Designing a minibinder for a Bitis gabonica metalloproteinase

The peptidase M12B domain of the Bitis gabonica zinc metalloproteinase/disintegrin poses a mixed chemical problem: its cleft offers exposed backbone and nonpolar patches, while the rim carries both acidic and basic side chains. All structures and binding outcomes here are computed, not measured.

Target sequence: RHIELVIVADHGMVMKHNGDLTAVRTWLHQIGNNLNVMFADLNIRITMAGLEMWSEKDLIDIQSAASETLRLFGEWRERYLLNRRMHDNAQLLTTVNLDGDTVGLAYVGGMCDPKNSVGIVQDHSRIAREVAATMAHELGHNLGMAHDGNQCNCGANGCVMSEEIIERTSYQFSDCSKEEYRTFLDNHNPQRILNEP

Starting binder, 83 residues: HAEAYRFTPKSQERRKAAQAAYRRLKGGDATPDDLRRELKKLIRLNNRHGKKVQYDEDTVVTEEDLANMSEAELRELLQGMAQ

A model of the two together, with the target as the first chain:
Amino acid sequence: RHIELVIVADHGMVMKHNGDLTAVRTWLHQIGNNLNVMFADLNIRITMAGLEMWSEKDLIDIQSAASETLRLFGEWRERYLLNRRMHDNAQLLTTVNLDGDTVGLAYVGGMCDPKNSVGIVQDHSRIAREVAATMAHELGHNLGMAHDGNQCNCGANGCVMSEEIIERTSYQFSDCSKEEYRTFLDNHNPQRILNEP
Amino acid sequence: HAEAYRFTPKSQERRKAAQAAYRRLKGGDATPDDLRRELKKLIRLNNRHGKKVQYDEDTVVTEEDLANMSEAELRELLQGMAQ
Repeated sequence: RHIELVIVADHGMVMKHNGDLTAVRTWLHQIGNNLNVMFADLNIRITMAGLEMWSEKDLIDIQSAASETLRLFGEWRERYLLNRRMHDNAQLLTTVNLDGDTVGLAYVGGMCDPKNSVGIVQDHSRIAREVAATMAHELGHNLGMAHDGNQCNCGANGCVMSEEIIERTSYQFSDCSKEEYRTFLDNHNPQRILNEP
Repeated sequence: HAEAYRFTPKSQERRKAAQAAYRRLKGGDATPDDLRRELKKLIRLNNRHGKKVQYDEDTVVTEEDLANMSEAELRELLQGMAQ
């Protein structure tokens, strides 16, 4: 199975790297590499269909209200990004502090939907693995996964779908997450990710 | 619908402490020793929470390492912790 992903770095990300777009691309590739480690256990390959960098200004009104930013990003993705580039999912990486101590937000079960196959992720760590774990969490929501409960088993690793951020040396999807993903596939039959290429 | 992922109270405490230090020191008259002093406090806070401070994925920063870091490296570390 394959997910063709676009990561979108907001203008704050570009400014955090002093306008050096090569540095931003390197960071985004590090995140993508870490995503593939985490998704291997689901037999999912994350393919970087594109890297979008808002080098001059944000192309949506990024707000501290995470639900509004997610909605605006989904609308922008459907209206503009899908017209330029075939992809299954887009994730916004932002420097903006989101209200309610929110590190990320995504539509549950939205994978491959034109508006809802999106998530937003705060660039909250200098460690690419930790930002990637947050992005994997939002992709997990898009794939129909809920937050893990105490009964969910991740072995010795951090659970990608924990309710709150976990800082670990490695991350894995729980048995609960795998079952919820299977249920999502059975209910939605997303031909694009099952048959690509 | 949409589902939120959140910082823990301890991770927010660490972030807010770093953000406050960053605001105090970005005014331009902070010396490298001012930066080191604040970064030592932040490292101690992280260590009390069982967290190592990392410059990057492969590089742990201890209090002792701060003496050998350039002003630019100290500012970069503080900025990263404050994000």

Each variant is made from the baseline, the best design so far, and compared with it.

Problem: What do E76Y and G80N do in the binder's fourth helix?

Solution: The modelled interaction gets weaker, and both are dropped. Binder E76 has a salt bridge, packing and a backbone hydrogen bond with target R126, whereas tyrosine makes no lasting contact. The new N80 hydrogen-bonds to and rests against R126, apparently too little to replace the charge pair.

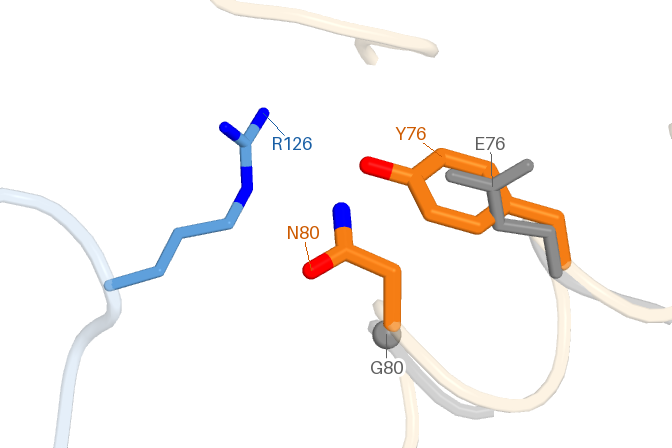
E76Y and G80N near target R126, with the old binder overlaid on the new pose, old side chains gray, new ones orange and target residues blue. The close-ups each come from a single predicted structure, whose polar contacts are dashed; a bond that most other predictions lack is treated as absent in the text.

Problem: How does R14K, in the first helix, fare?

Solution: It weakens the modelled interaction, so R14 stays. Arginine forms a salt bridge with target E167, which lysine hardly reaches. Since the charge is unchanged, length or the shape of the charged group probably matters.

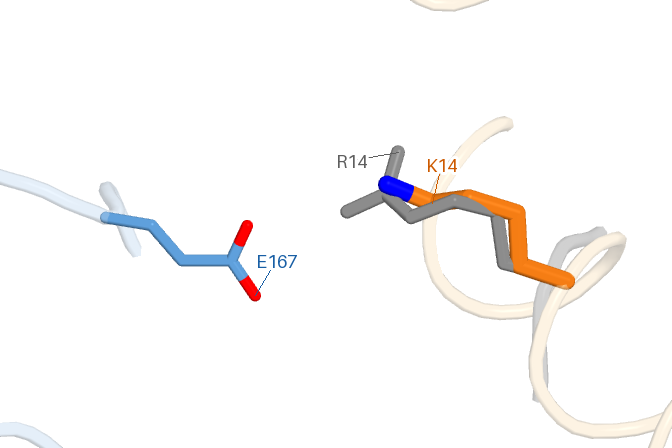
R14K beside target E167.

Problem: What follows from R6S in the binder's strand and R15E in its first helix?

Solution: The modelled interaction becomes far weaker, and neither is kept. In the baseline, R6 lies against target D101 and hydrogen-bonds to the backbone of G100 and I165, while R15 hydrogen-bonds to target N97 and Q122. The variant cannot be placed reliably. Losing positive charge near an acidic loop is a plausible cause, but the substitutions cannot be judged separately.

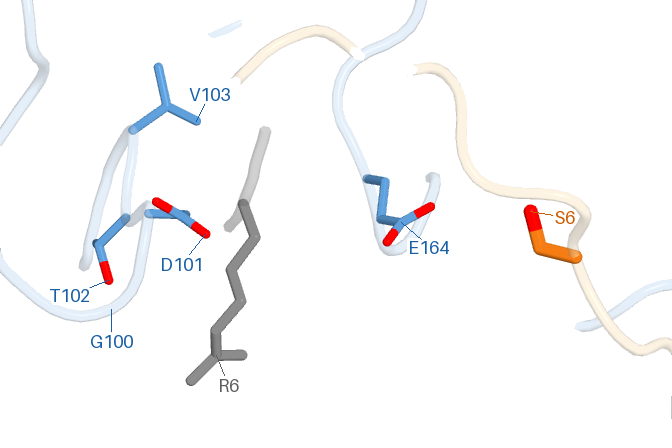
R6S overlaid on the earlier pose, with target G100, D101 and E164.

Problem: What happens with Y5K in the strand and Q54L in a loop?

Solution: A much weaker modelled interaction rules the pair out. Binder Y5 pairs with the backbone of target V103 and G104 and nestles among T134, H137 and E163 to I165; binder Q54 touches target I127. No dependable pose emerges for the variant. Removing the ring from its pocket is the likelier cause, though it is not tested alone.

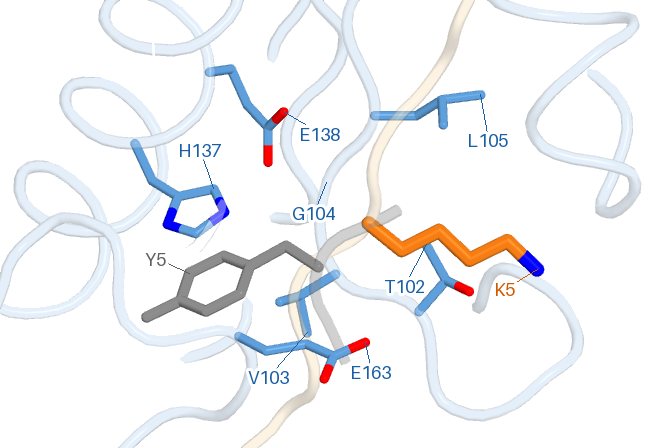
Y5K among target V103, G104, H137, E138 and E163.

Problem: What does reversing a strand charge with E3R do?

Solution: The modelled interaction is essentially unchanged, and E3 remains. Both residues pair with the backbone of target A106 and lean on H141, while arginine trades contact with H147 for V108. The backbone may count for more than the charge here.

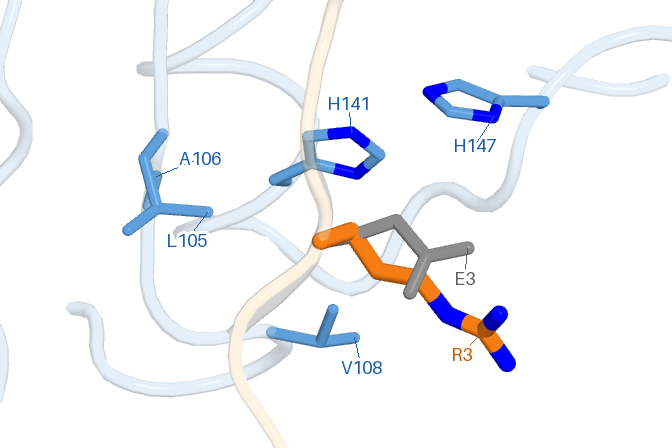
E3R with target A106, V108, H141 and H147.

Problem: How do F7T, just past the strand, and Q12F, in the first helix, compare with the baseline?

Solution: They leave the modelled interaction far weaker and are discarded. Binder F7 fits against target D101, T102, V103, H124 and I165, and binder Q12 hydrogen-bonds to D101. The variant's pose is uncertain, but threonine presumably cannot fill the ring's space, and a phenylalanine side chain cannot make glutamine's hydrogen bond.

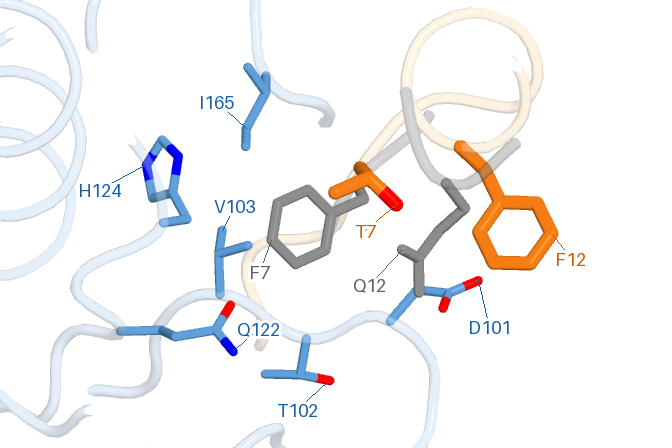
F7T and Q12F near target D101, V103, H124 and I165.

Problem: What is the effect of A2V in the strand?

Solution: Predicted binding holds about level, so A2 stays. Valine keeps alanine's contacts with target L105 and Y107 and adds A106, while binder E3 shifts from target H147 to V108. The extra bulk seems tolerated without benefit.

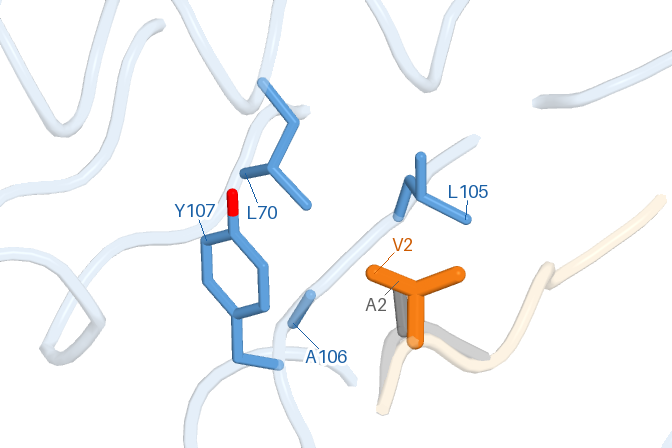
A2V beside target L105, A106 and Y107.

Problem: What comes of A4G in the strand together with F7Y?

Solution: The modelled interaction weakens, and the baseline stands. Binder A4 only grazes the target, whereas the glycine backbone hydrogen-bonds to target H147. Y7 keeps the phenylalanine contacts and adds a hydrogen bond to target Q122. Elsewhere, binder R6 loses its packing against target D101, and binder E3 moves from H147 to V108. These contacts do not clearly explain the decline; glycine's flexibility or the cost of burying a hydroxyl could contribute.

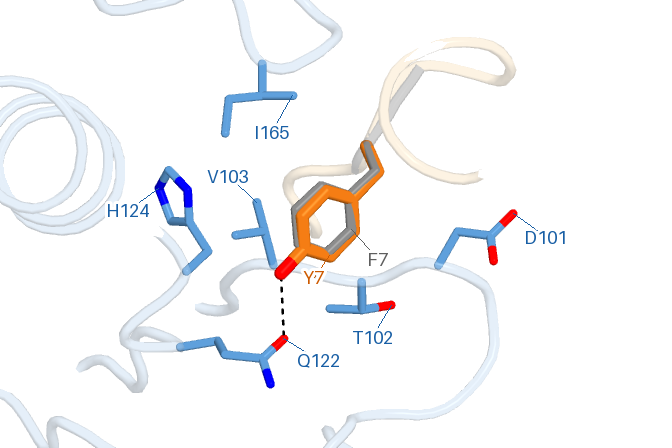
F7Y with target D101, V103, Q122, H124 and I165.

Problem: How does the binder respond to A4R in the strand and K51H in a loop?

Solution: The modelled interaction gets stronger, and both join the baseline. Unlike alanine, R4 hydrogen-bonds to target T102 and lies along T102 and L105. H51 still rests against target E167, with a hydrogen bond replacing lysine's salt bridge. Arginine's reach may explain the gain, although the result belongs to the pair.

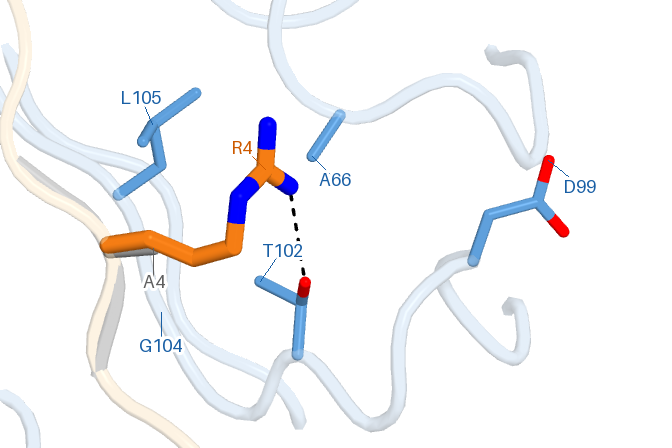
A4R near target D99, T102 and L105.

Problem: What do S11Q in the first helix and G80D in the fourth do?

Solution: Together they strengthen the modelled interaction and are carried forward. D80 forms a salt bridge with target R126, which glycine scarcely meets, while Q11, like serine, only brushes the target. The backbone of binder A82 gains a hydrogen bond to target N97, though binder E76 loses its backbone bond to R126 and H51 its packing against E167. The added charge pair is a reasonable but unproven explanation.

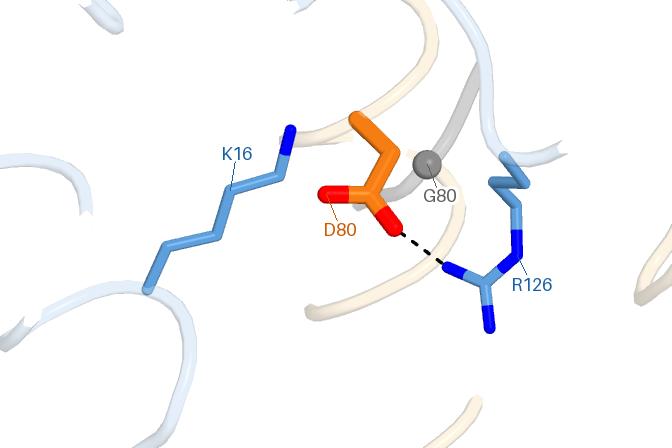
G80D with target K16 and R126.

Problem: What happens with F7G alone?

Solution: The modelled interaction is far weaker, so F7 is retained. Glycine gives up the backbone hydrogen bond to target D101 and the packing against D101 to V103 and H124. A hydrogen bond gained between binder R15 and target Q122 does not compensate. This single substitution suggests that the ring anchors the binder's loop.

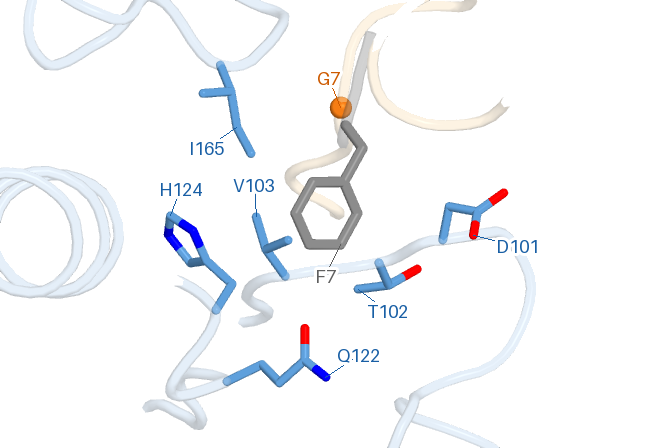
F7G among target D101, T102, V103 and H124.

Problem: How do R6F in the strand and Q83Y at the C terminus fare?

Solution: Predicted binding falls sharply, and both are rejected. F6 keeps the backbone bond to target I165 and adds one to E163, but loses arginine's contact with D101. Y83 touches target K16 and T95 without glutamine's hydrogen bonds to K16 and D123, and binder A82 loses its bond to N97. Rings may be poor replacements for polar side chains at either site.

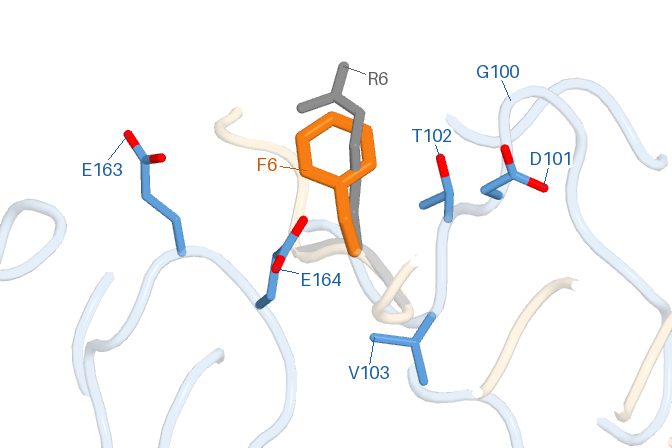
R6F near target G100, D101, E163 and E164.

Problem: What does the loop substitution Y55W do?

Solution: A stronger modelled interaction puts W55 into the baseline. Both residues lie against target R126 and hydrogen-bond to it through their backbone, so the contacts do not explain the gain. The larger ring may offer arginine a better stacking surface.

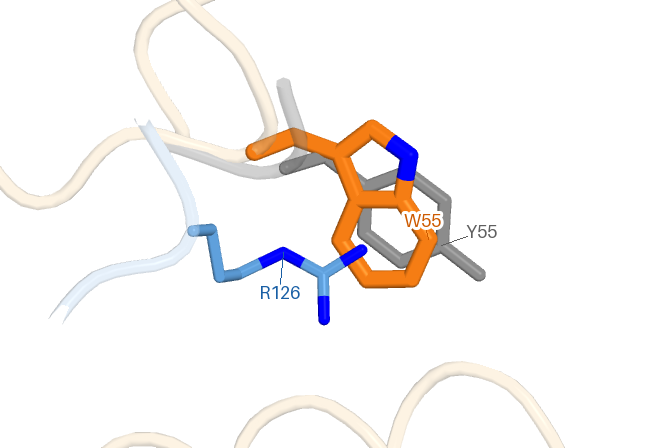
Y55W beside target R126.

Problem: What results from H1M at the N terminus and Q79R in the fourth helix?

Solution: The modelled interaction grows stronger, and both are kept. M1 preserves the backbone bond to target V108 but loses histidine's packing there. Q79 has no persistent contact, whereas R79 lies against target K16 and near the like charge of R126. Binder Q11 gains a hydrogen bond to target E167, and binder Q83 loses one to D123. These mixed changes give no clear reason for the improvement.

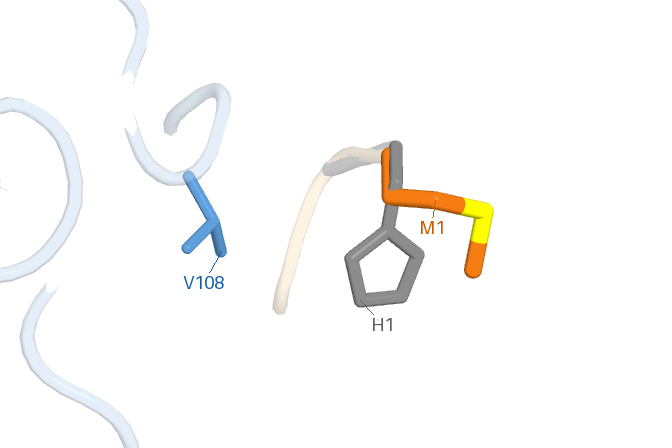
H1M beside target V108.

Problem: What is the effect of E57R in a loop with E76Q in the fourth helix?

Solution: They make the modelled interaction weaker and are not adopted. Binder E57 and E76 form salt bridges with target R129 and R126, respectively, and their replacements make only glancing contact. Binder R79 no longer sits close to R126, but the lost charge pairs apparently outweigh that relief.

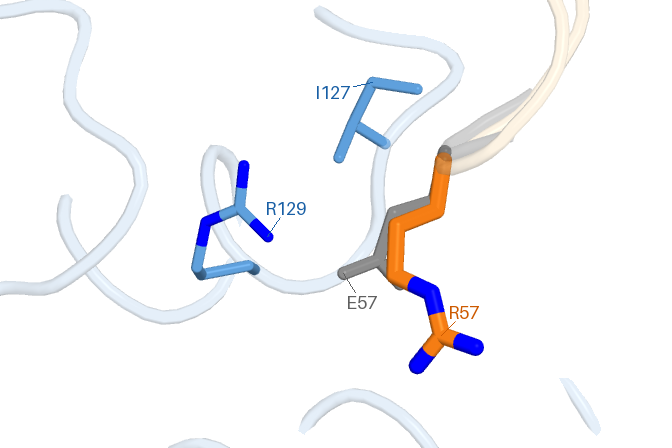
E57R near target I127 and R129.

The best design carries H1M, A4R, S11Q, K51H, Y55W, Q79R and G80D. Its modelled interaction is far stronger than the starting binder's, and its interface is predicted with confidence.

Final sequence: MAERYRFTPKQQERRKAAQAAYRRLKGGDATPDDLRRELKKLIRLNNRHGHKVQWDEDTVVTEEDLANMSEAELRELLRDMAQ

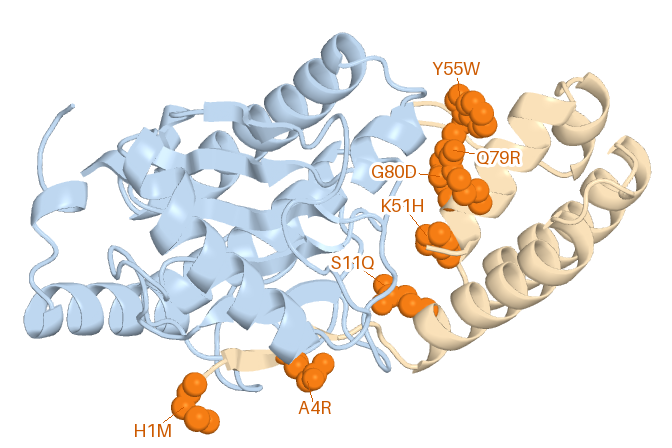
The final complex, with the target pale blue, the binder pale orange and side chains that differ from the start as orange spheres.

The predictions favor a binder strand that pairs with the target's backbone, with aromatic Y5 and F7 filling the neighboring pockets; the evidence is most direct for F7. They also favor arginines at binder positions 4 and 6, which end up in salt bridges with target D99 and D101, and at 14, facing E167. Positions 2 and 3 tolerate the alternatives tried.

On the target's basic patch, the preferred binder has W55 against R126, acidic E76 and D80 around that same arginine, and E57 opposite R129. Several of these preferences rest on paired substitutions. The predictions argue against removing the anchoring rings, swapping R14 for lysine, stripping the acids that face the basic patch, or giving up the polar contacts of binder R6, Q12, R15 and Q83.